Target, thiamine diphosphokinase from Rickettsiales: MQDRYRAFYEHIDIGLYHSILALNGDLPDKSFFDIGLPIIAADGAINSLYKMGIIPKVVIGDLDSAKVDLLYTIGNSGEFGARNDGATPISNRRVTSDDVTNFSSIDYTEVIRVPDQNSCDFEKSLQYLENKNLLPAIIVGMSGGYIDHILNNISIFLKNGSIFYAPSIVGYVIKAGETRVFTLSVDTKISLLGFSSAQISTKGLKWELEHYQMSFPGTNSSFNRTICETVSIEVHSGLSLVMIYLEKMKDYGSDII

Starting minibinder, 63 residues: MTYRLNPPAFQFIRQVSGGDLVGAVEIVAETDDDEELARRLNLDPEQLRVAVAIRDDFERQQQ

Predicted starting complex, target first:
């Protein structure tokens, strides 16, 4: 009741993860970010984090100084007054030079420029996390944007895998030769997709798969359900995205066949 | 290519950046002329003093 993310915390071992990566999409509430992991933000996520009063440890982005000059010339006011969803915002008073010079330097945000225009902020952030031994990460902000942005995020996630959390959905990548075993409540909704294809066997699902060929485009096992608490998913070949619904959805498509 | 912002500096850059925090940090770091810095970020005199303080801190970080 009080902890909206308890199902997620009970599902994963947070000690296995080294960071939270926040993308430019729908983020969980401020309380999710109090779990003690360093927060790395793609530059596009900064507005949402700021509205929640969250200062990330690292910000990663690409610079376009010409576009920045244009933005500051045309419409830069620099003032914020909006209240976020009832949370206390970062102070709205004007910052002074004494605030900056007299503040302790122990606590800071690193701002990192990655000038590669052939990769997006999500890709840049994953490379940074790998280089700093901050993987695996919990990725948030995967969804909530335009559908093409969501598809691109999934494409990048599938290549470099960690875990994503789009409340109430947790996402995993399972690669050829891997078997994942999950402990889940009975009647948990689970979707399995192959990218571009996967041959999969399962144990503990309502619609069991046995060396079943999935593909995108093609046929997959969306909205399957658990019938056992121990669920096994083996990928014989290819690559699978597995999405698990950690909270029971109120009467929405729970028996889709 | 890497700069550190203490919490007041982060708040200031976010407030003046117009949604591009990384770009605003680079403008502060690379703009040597105070009038040009004020023009690029549309700063009033008090804001310019803050931006100059941040630029000075960036220079110390690079040493």
């Amino acid at each position: 009741m009080q902890d909206r993310y308890r199902a997620f915390y009970e599902h994963i071992d947070i000690g296995l993860y080294h960071s939270i990566l926040a993308l430019n999409g729908d983020l969980p509430d401020k309380s999710f970010f109090d779990i003690g992991l360093p927060i790395i933000a793609a530059d596009g996520a900064i507005n949402s984090l700021y509205k929640m009063g969250i200062i990330p440890k690292v910000v990663i982005g690409d610079l376009d100084s010409a576009k920045v000059d244009l933005l500051y010339t045309i419409g830069n006011s620099g003032e914020f007054g909006a209240r976020n969803d009832g949370a206390t915002p970062i102070s709205n008073r004007r910052v002074t030079s004494d605030d900056v010079t007299n503040f302790s330097s122990i606590d800071y945000t690193e701002v990192i420029r990655v000038p590669d225009q052939n990769s997006c902020d999500f890709e840049k952030s994953l490379q940074y996390l790998e280089n700093k031994n901050l993987l695996p990460a919990i990725i948030v902000g995967m969804s909530g944007g335009y559908i093409d942005h969501i598809l691109n995020n999934i494409s990048i996630f599938l290549k470099n895998g960690s875990i994503f959390y789009a409340p109430s959905i947790v996402g995993y990548v399972i690669k050829a030769g891997e078997t994942r075993v999950f402990t889940l409540s009975v009647d948990t909704k689970i979707s399995l997709l192959g990218f571009s294809s996967a041959q999969i066997s399962t144990k503990g699902l309502k619609w069991e798969l046995e060396h079943y060929q999935m593909s995108f485009p093609g046929t997959n096992s969306s909205f399957n359900r658990t019938i056992c608490e121990t669920v096994s998913i083996e990928v014989h070949s290819g690559l699978s995205l597995v999405m698990i619904y950690l909270e029971k959805m109120k009467d929405y498509g729970s028996d889709i066949i | 290519m890497t700069y550190r912002l203490n919490p007041p500096a982060f708040q200031f850059i976010r407030q003046v950046s117009g949604g591009d925090l990384v770009g605003a940090v680079e403008i502060v770091a690379e703009t040597d002329d105070d009038e040009e810095l004020a023009r690029r970020l549309n700063l009033d005199p008090e804001q310019l003093r803050v931006a100059v303080a941040i630029r000075d801190d960036f220079e110390r970080q690079q040493q």

The binder's first strand pairs with the target strand carrying Thr109, Val111 and Arg113. Binder helix 1 lies across target Tyr50, Ile55 and Val95, helix 2 meets target Asp43, Ile46 and Val111, and helix 4 rests on target residues from Arg94 to Val100. All structures and outcomes here come from computed predictions, not measurements.

## Variant 1: Val50Gln

Binder Val50, in helix 4, sits against target Val95 and Thr96. Glutamine is expected to hurt, so the starting design remains the current lead. Gln50 hydrogen-bonds to the target Val95 backbone and touches Thr96 and Ser97, but binder helix 1 loses contacts with target Val95 and Phe103. The hydrogen bond probably cannot repay the lost nonpolar packing.

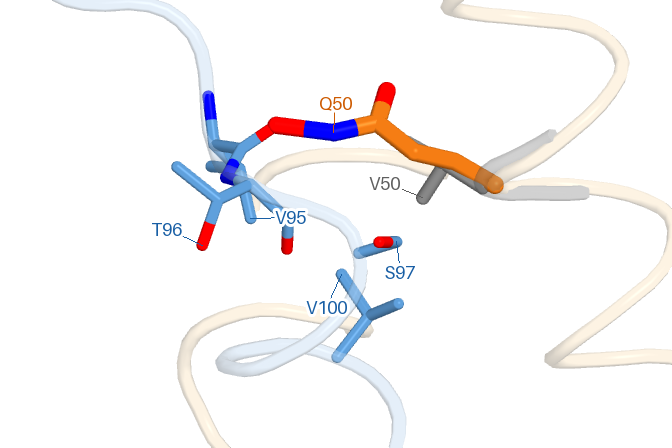
Val50Gln, with the old side chain gray, the new one orange, and target Val95, Thr96, Ser97 and Val100 blue. Dashes in these pictures mark polar contacts in a single prediction; the text follows the consensus of the predictions, so the two can differ.

## Variant 2: Leu21Pro

Binder Leu21, in helix 2, nestles among target Ile46, Val59 and Val111. Proline is predicted to be very damaging and is dropped. No reliable binding arrangement emerges. Proline likely cannot fill this hydrophobic patch, and it also removes a backbone hydrogen-bond donor.

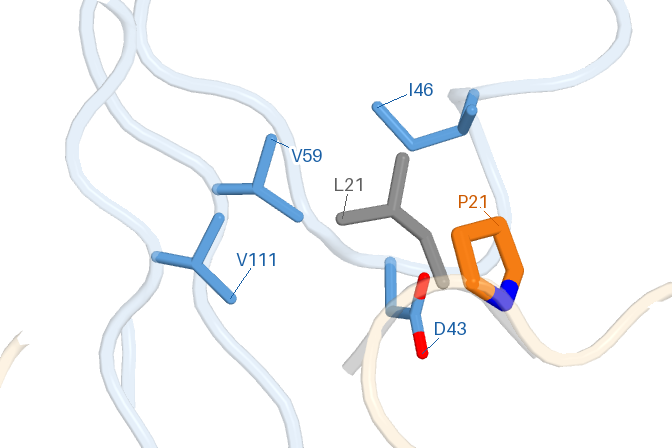
Leu21Pro laid onto the earlier pose, beside target Asp43, Ile46, Val59 and Val111.

## Variant 3: Leu5Tyr

In the binder's strand, Leu5 pairs backbones with target Thr109 and touches Val111. Predicted binding is greatly reduced with tyrosine, so leucine stays. The variant cannot be placed with confidence, perhaps because the larger ring crowds the paired strands.

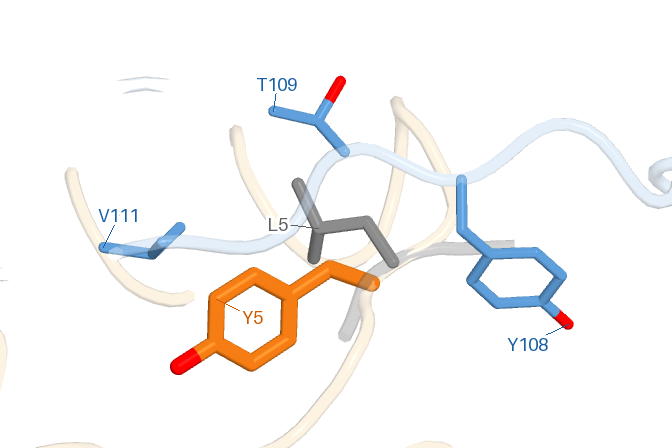
Leu5Tyr beside target Tyr108, Thr109 and Val111.

## Variant 4: Arg14Val

Binder Arg14, in helix 1, hydrogen-bonds to target Asn47 and leans on Tyr50. Valine is expected to help, and this variant becomes the current lead. Val14 gives up target Asn47, keeps Tyr50 and gains Ile46, suggesting that compact nonpolar packing suits this spot better than a long, charged side chain.

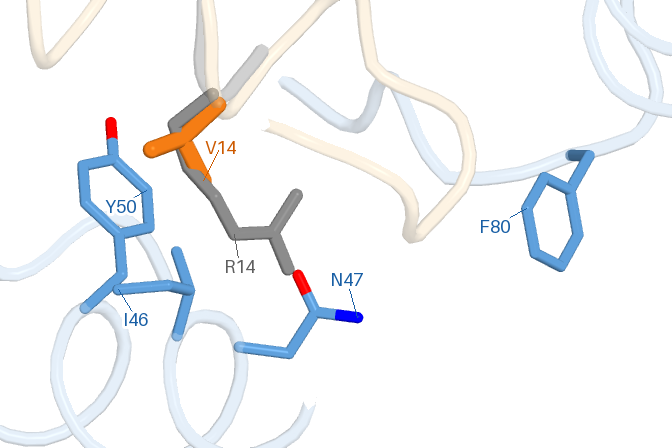
Arg14Val among target Ile46, Asn47, Tyr50 and Phe80.

## Variant 5: Leu41Ala

Binder Leu41, in helix 3, has no consistent target contact. Alanine leaves predicted binding essentially unchanged and is not adopted. It makes no lasting contact either, although binder Gln11 loses its hydrogen bond to the target Ser91 backbone. Leucine's bulk appears dispensable here.

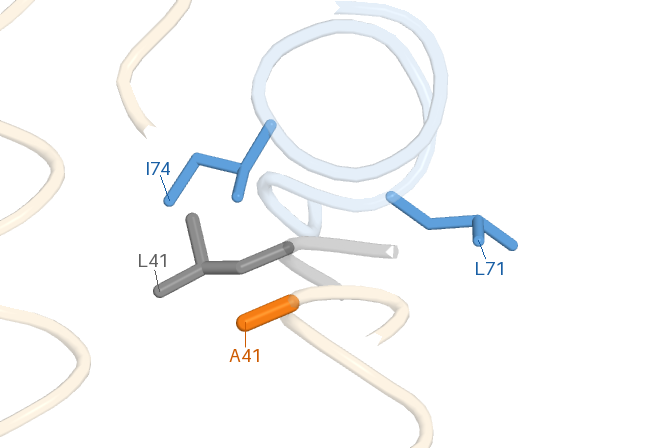
Leu41Ala with target Leu71 and Ile74.

## Variant 6: Ala24Asp

Binder Ala24, in helix 2, also lacks a regular target partner. Aspartate is expected to hurt badly and is discarded. The prediction settles on no dependable complex, so contacts offer no explanation. A charge here might disturb the binder's own packing.

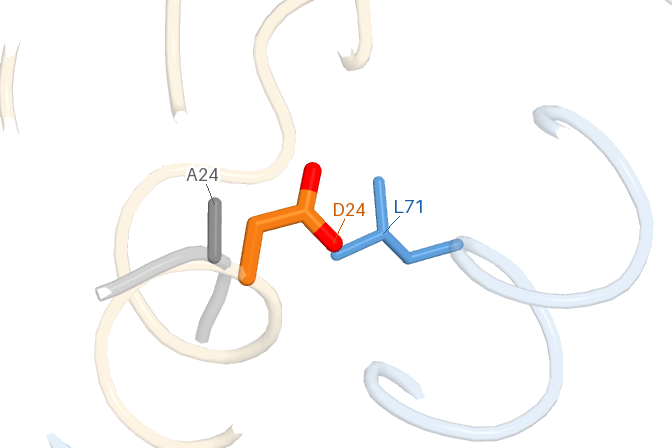
Ala24Asp laid onto the earlier pose, with target Leu71.

## Variant 7: Leu41Glu

Binder Leu41, still without a steady target contact, now becomes glutamate. Predicted binding is reduced, and the current lead stands. Glu41 finds no partner either. Elsewhere, binder Gln15 gains packing against target Tyr50, while binder Glu46 loses its salt bridge to target Arg94. Since alanine is tolerated, the added charge is a likelier cause than the missing leucine.

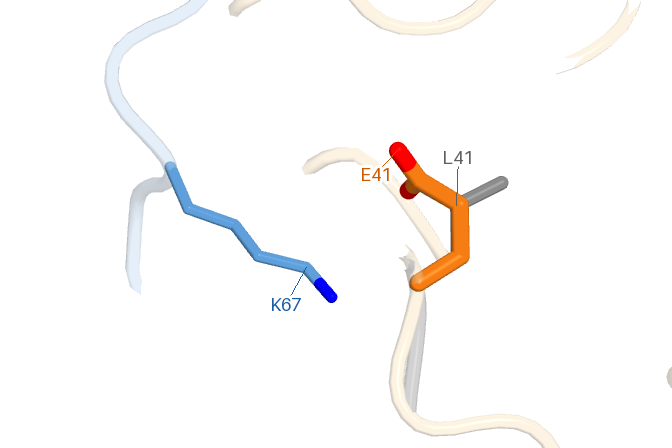
Leu41Glu with target Lys67, the old binder laid onto the new pose.

## Variant 8: Met1Leu/Tyr3Leu

Binder strand residues Met1 and Tyr3 pair backbones with target Arg113 and Val111, respectively. The double mutation is predicted to be damaging and is not kept. Both leucines preserve those hydrogen bonds, so the contacts do not explain the result, and neither mutation can be blamed alone.

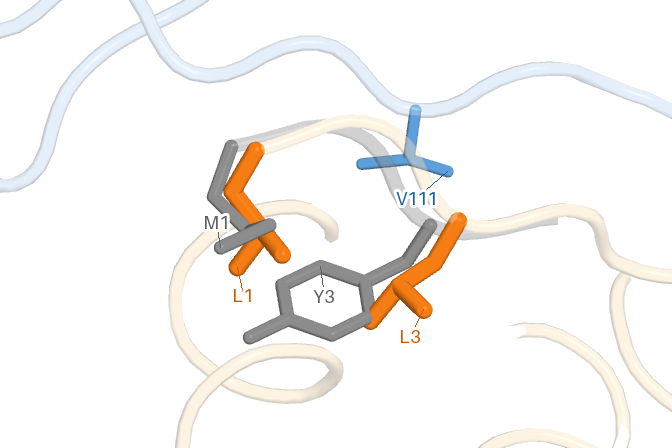
Met1Leu/Tyr3Leu beside target Val111.

## Variant 9: Gln15Arg/Asp20Asn

Binder Gln15, in helix 1, hydrogen-bonds to target Tyr50. Binder Asp20, in the following loop, touches target Lys67 and sits near the similarly charged Asp43. Together the mutations improve predicted binding, and both enter the current lead.

Arg15 keeps the bond to target Tyr50, lies against Tyr50 and Phe80, and hydrogen-bonds to the Arg93 backbone. Neutral Asn20 touches target Leu71. Longer reach, relief of charge repulsion, or both could account for the gain.

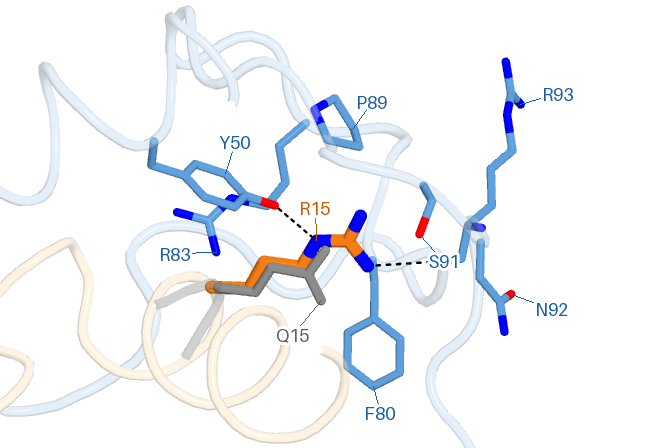
Gln15Arg with target residues including Tyr50, Phe80 and Arg93.

## Variant 10: Pro7Met/Glu26Lys

Binder Pro7, in helix 1, contacts target Phe103 and Asp107, while binder Glu26, in helix 2, forms a salt bridge with target Arg113. This pair is expected to hurt severely and is dropped. Met7 only grazes target Asp107, Lys26 puts a positive charge beside Arg113, and helix 1 loses contacts with target Ile46, Tyr50 and Val95. Turning attraction into repulsion is a plausible cause, but its effect cannot be separated from that of losing proline.

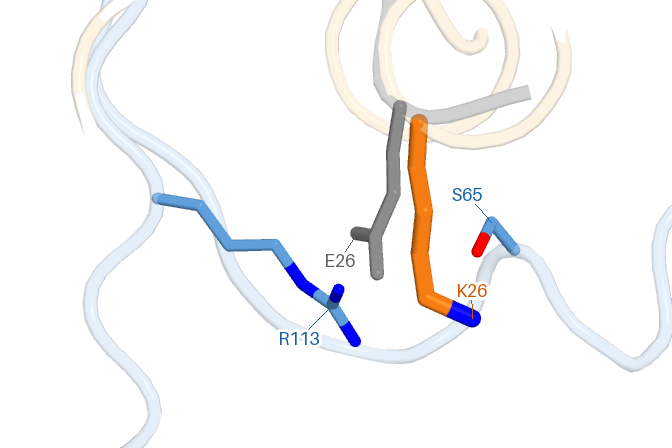
Glu26Lys beside target Ser65 and Arg113.

## Variant 11: Phe10Val

Binder Phe10, in helix 1, spans target Ile55, Pro56 and Thr109. Valine reduces predicted binding, so phenylalanine stays. Val10 reaches only Thr109, and binder Val14 loses target Ile46. New contacts elsewhere with target Val68 and Tyr72 apparently cannot replace the ring's broad packing.

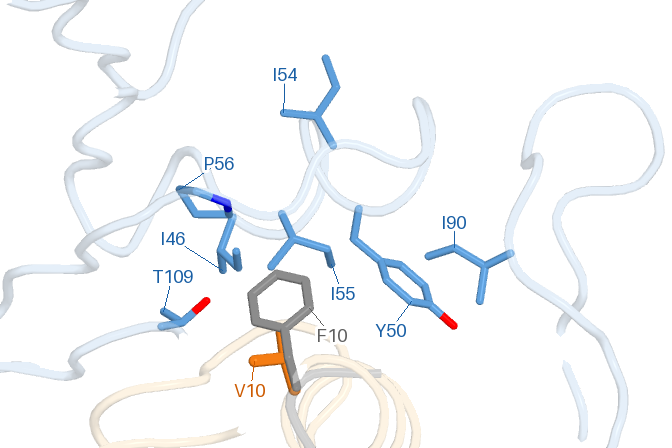
Phe10Val with target residues including Ile55, Pro56 and Thr109.

## Variant 12: Leu5Gln

Binder Leu5, paired with target Thr109 and resting on Val111, now becomes glutamine. This is predicted to be highly damaging, and the current lead is retained. No trustworthy pose results. With both tyrosine and glutamine faring poorly, the position seems to need a nonpolar side chain of moderate size.

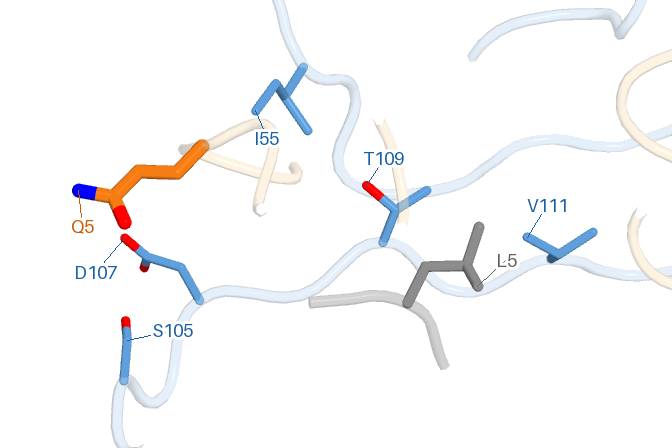
Leu5Gln laid onto the earlier pose, near target Ile55, Thr109 and Val111.

## Variant 13: Arg15Leu

Binder Arg15 engages target Tyr50, Phe80 and the Arg93 backbone. With leucine, predicted binding is sharply reduced, so arginine remains. The binder's placement becomes uncertain. Leucine is shorter, uncharged and unable to make side-chain hydrogen bonds, any of which may matter.

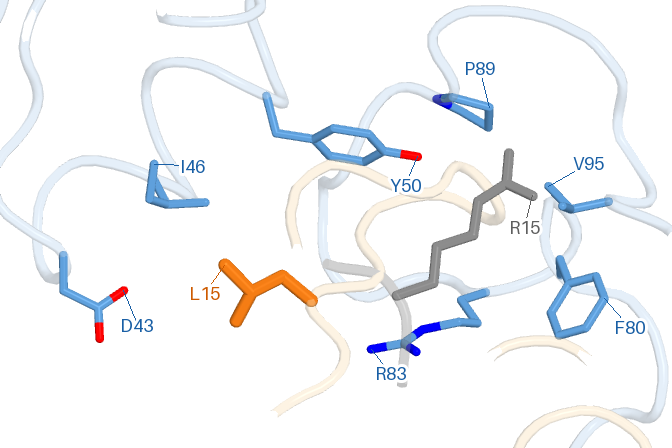
Arg15Leu laid onto the earlier pose, with target residues including Tyr50 and Phe80.

## Variant 14: Val22Ala

Binder Val22, in helix 2, touches target Asp43, Gly61, Val111 and Arg113, and its backbone hydrogen-bonds to Asp43. Alanine is predicted to be tolerated, with no clear gain, and is not carried forward. Ala22 keeps only Gly61, and binder Arg15 loses its packing against target Phe80. A well-connected residue can apparently contribute less than its contacts suggest.

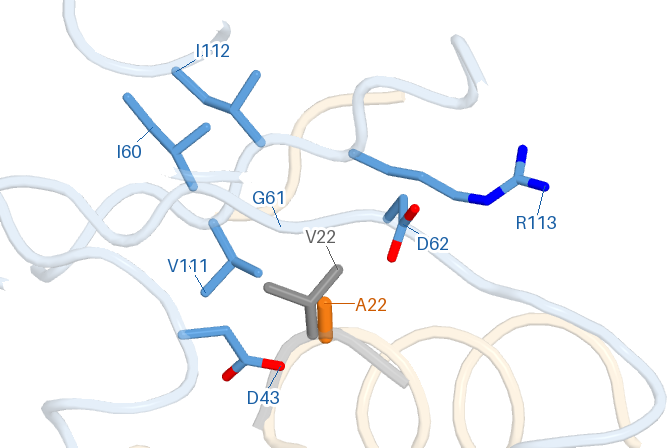
Val22Ala with target residues including Asp43, Gly61, Val111 and Arg113.

## Variant 15: Gln11Asp

Binder Gln11, in helix 1, touches target Tyr50 and Val95 and hydrogen-bonds to the Ser91 backbone. Aspartate is predicted to be advantageous and joins the current lead. Asp11 hydrogen-bonds to target Tyr50 and Thr88 and fits against Thr88, Ile90 and Val95. Binder Pro7 and Pro8 gain target Ile55 and Val95, respectively, while binder Arg15 loses its hydrogen bonds to the target. The short carboxylate probably suits the hydroxyl donors here well enough to outweigh that loss.

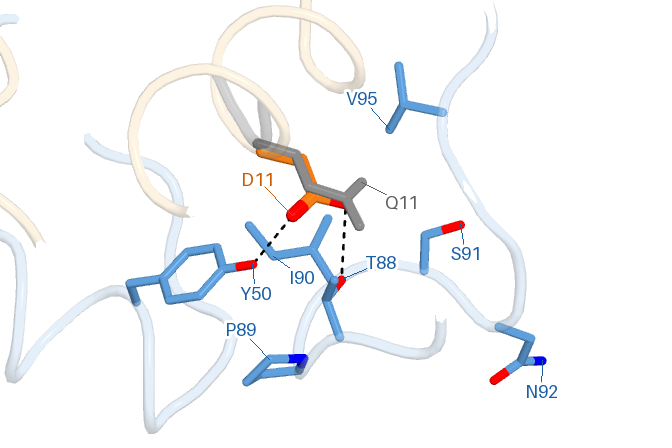
Gln11Asp with target residues including Tyr50, Thr88, Ile90 and Val95.

## Variant 16: Arg15Leu

With Asp11 in place, binder Arg15 only brushes target Tyr50, Phe80, Gly81 and Gly86 through Thr88. Leucine is again expected to hurt greatly and is not kept. Leu15 has no stable target contact. Binder Phe10 and Asp11 gain packing against target Tyr50, but Asp11 loses its bond to target Thr88, and the new Pro7 and Pro8 contacts disappear. Arginine may therefore help position helix 1 even when its own contacts are faint.

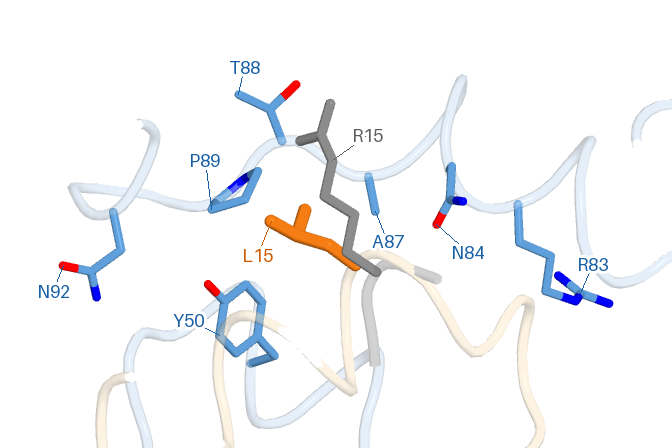
Arg15Leu with target residues including Tyr50, Ala87 and Thr88.

## What the predictions favor

The best design carries Gln11Asp/Arg14Val/Gln15Arg/Asp20Asn, and its predicted binding is greatly improved over the start, with a confidently modelled interface.

Final sequence: MTYRLNPPAFDFIVRVSGGNLVGAVEIVAETDDDEELARRLNLDPEQLRVAVAIRDDFERQQQ

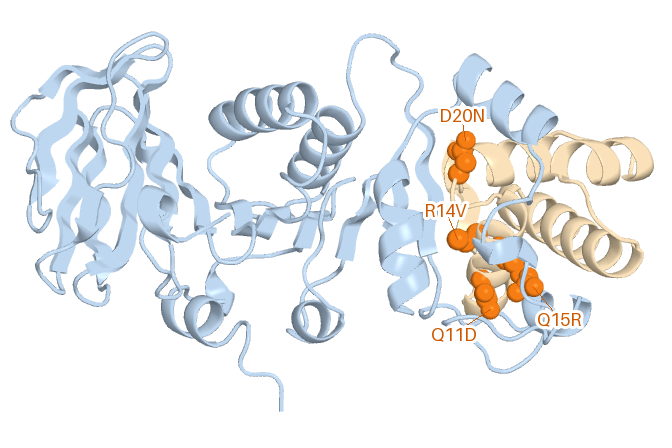
The final complex, with the target pale blue, the binder pale orange and the changed side chains as orange spheres.

The predictions favor a binder whose residues 1, 3 and 5 pair with the target strand, backed by hydrophobic packing: Leu5 against target Val111, a large Phe10 across target Ile55 and Pro56, a compact Val14 against target Ile46 and Tyr50, and Leu21 among target Ile46, Val59 and Val111. Among the binder's polar residues, they favor Asp11 accepting hydrogen bonds from target Tyr50 and Thr88, and Arg15 over leucine. Neutral Asn20 and acidic Glu26, the latter facing target Arg113, also appear useful, although neither is tested alone.

Binder positions 22 and 41 tolerate alanine. The predictions disfavor tyrosine or glutamine at binder position 5, shrinking 10 to valine, proline at 21, acidic residues at 24 or 41, glutamine at 50, and the pairs Met1Leu/Tyr3Leu and Pro7Met/Glu26Lys.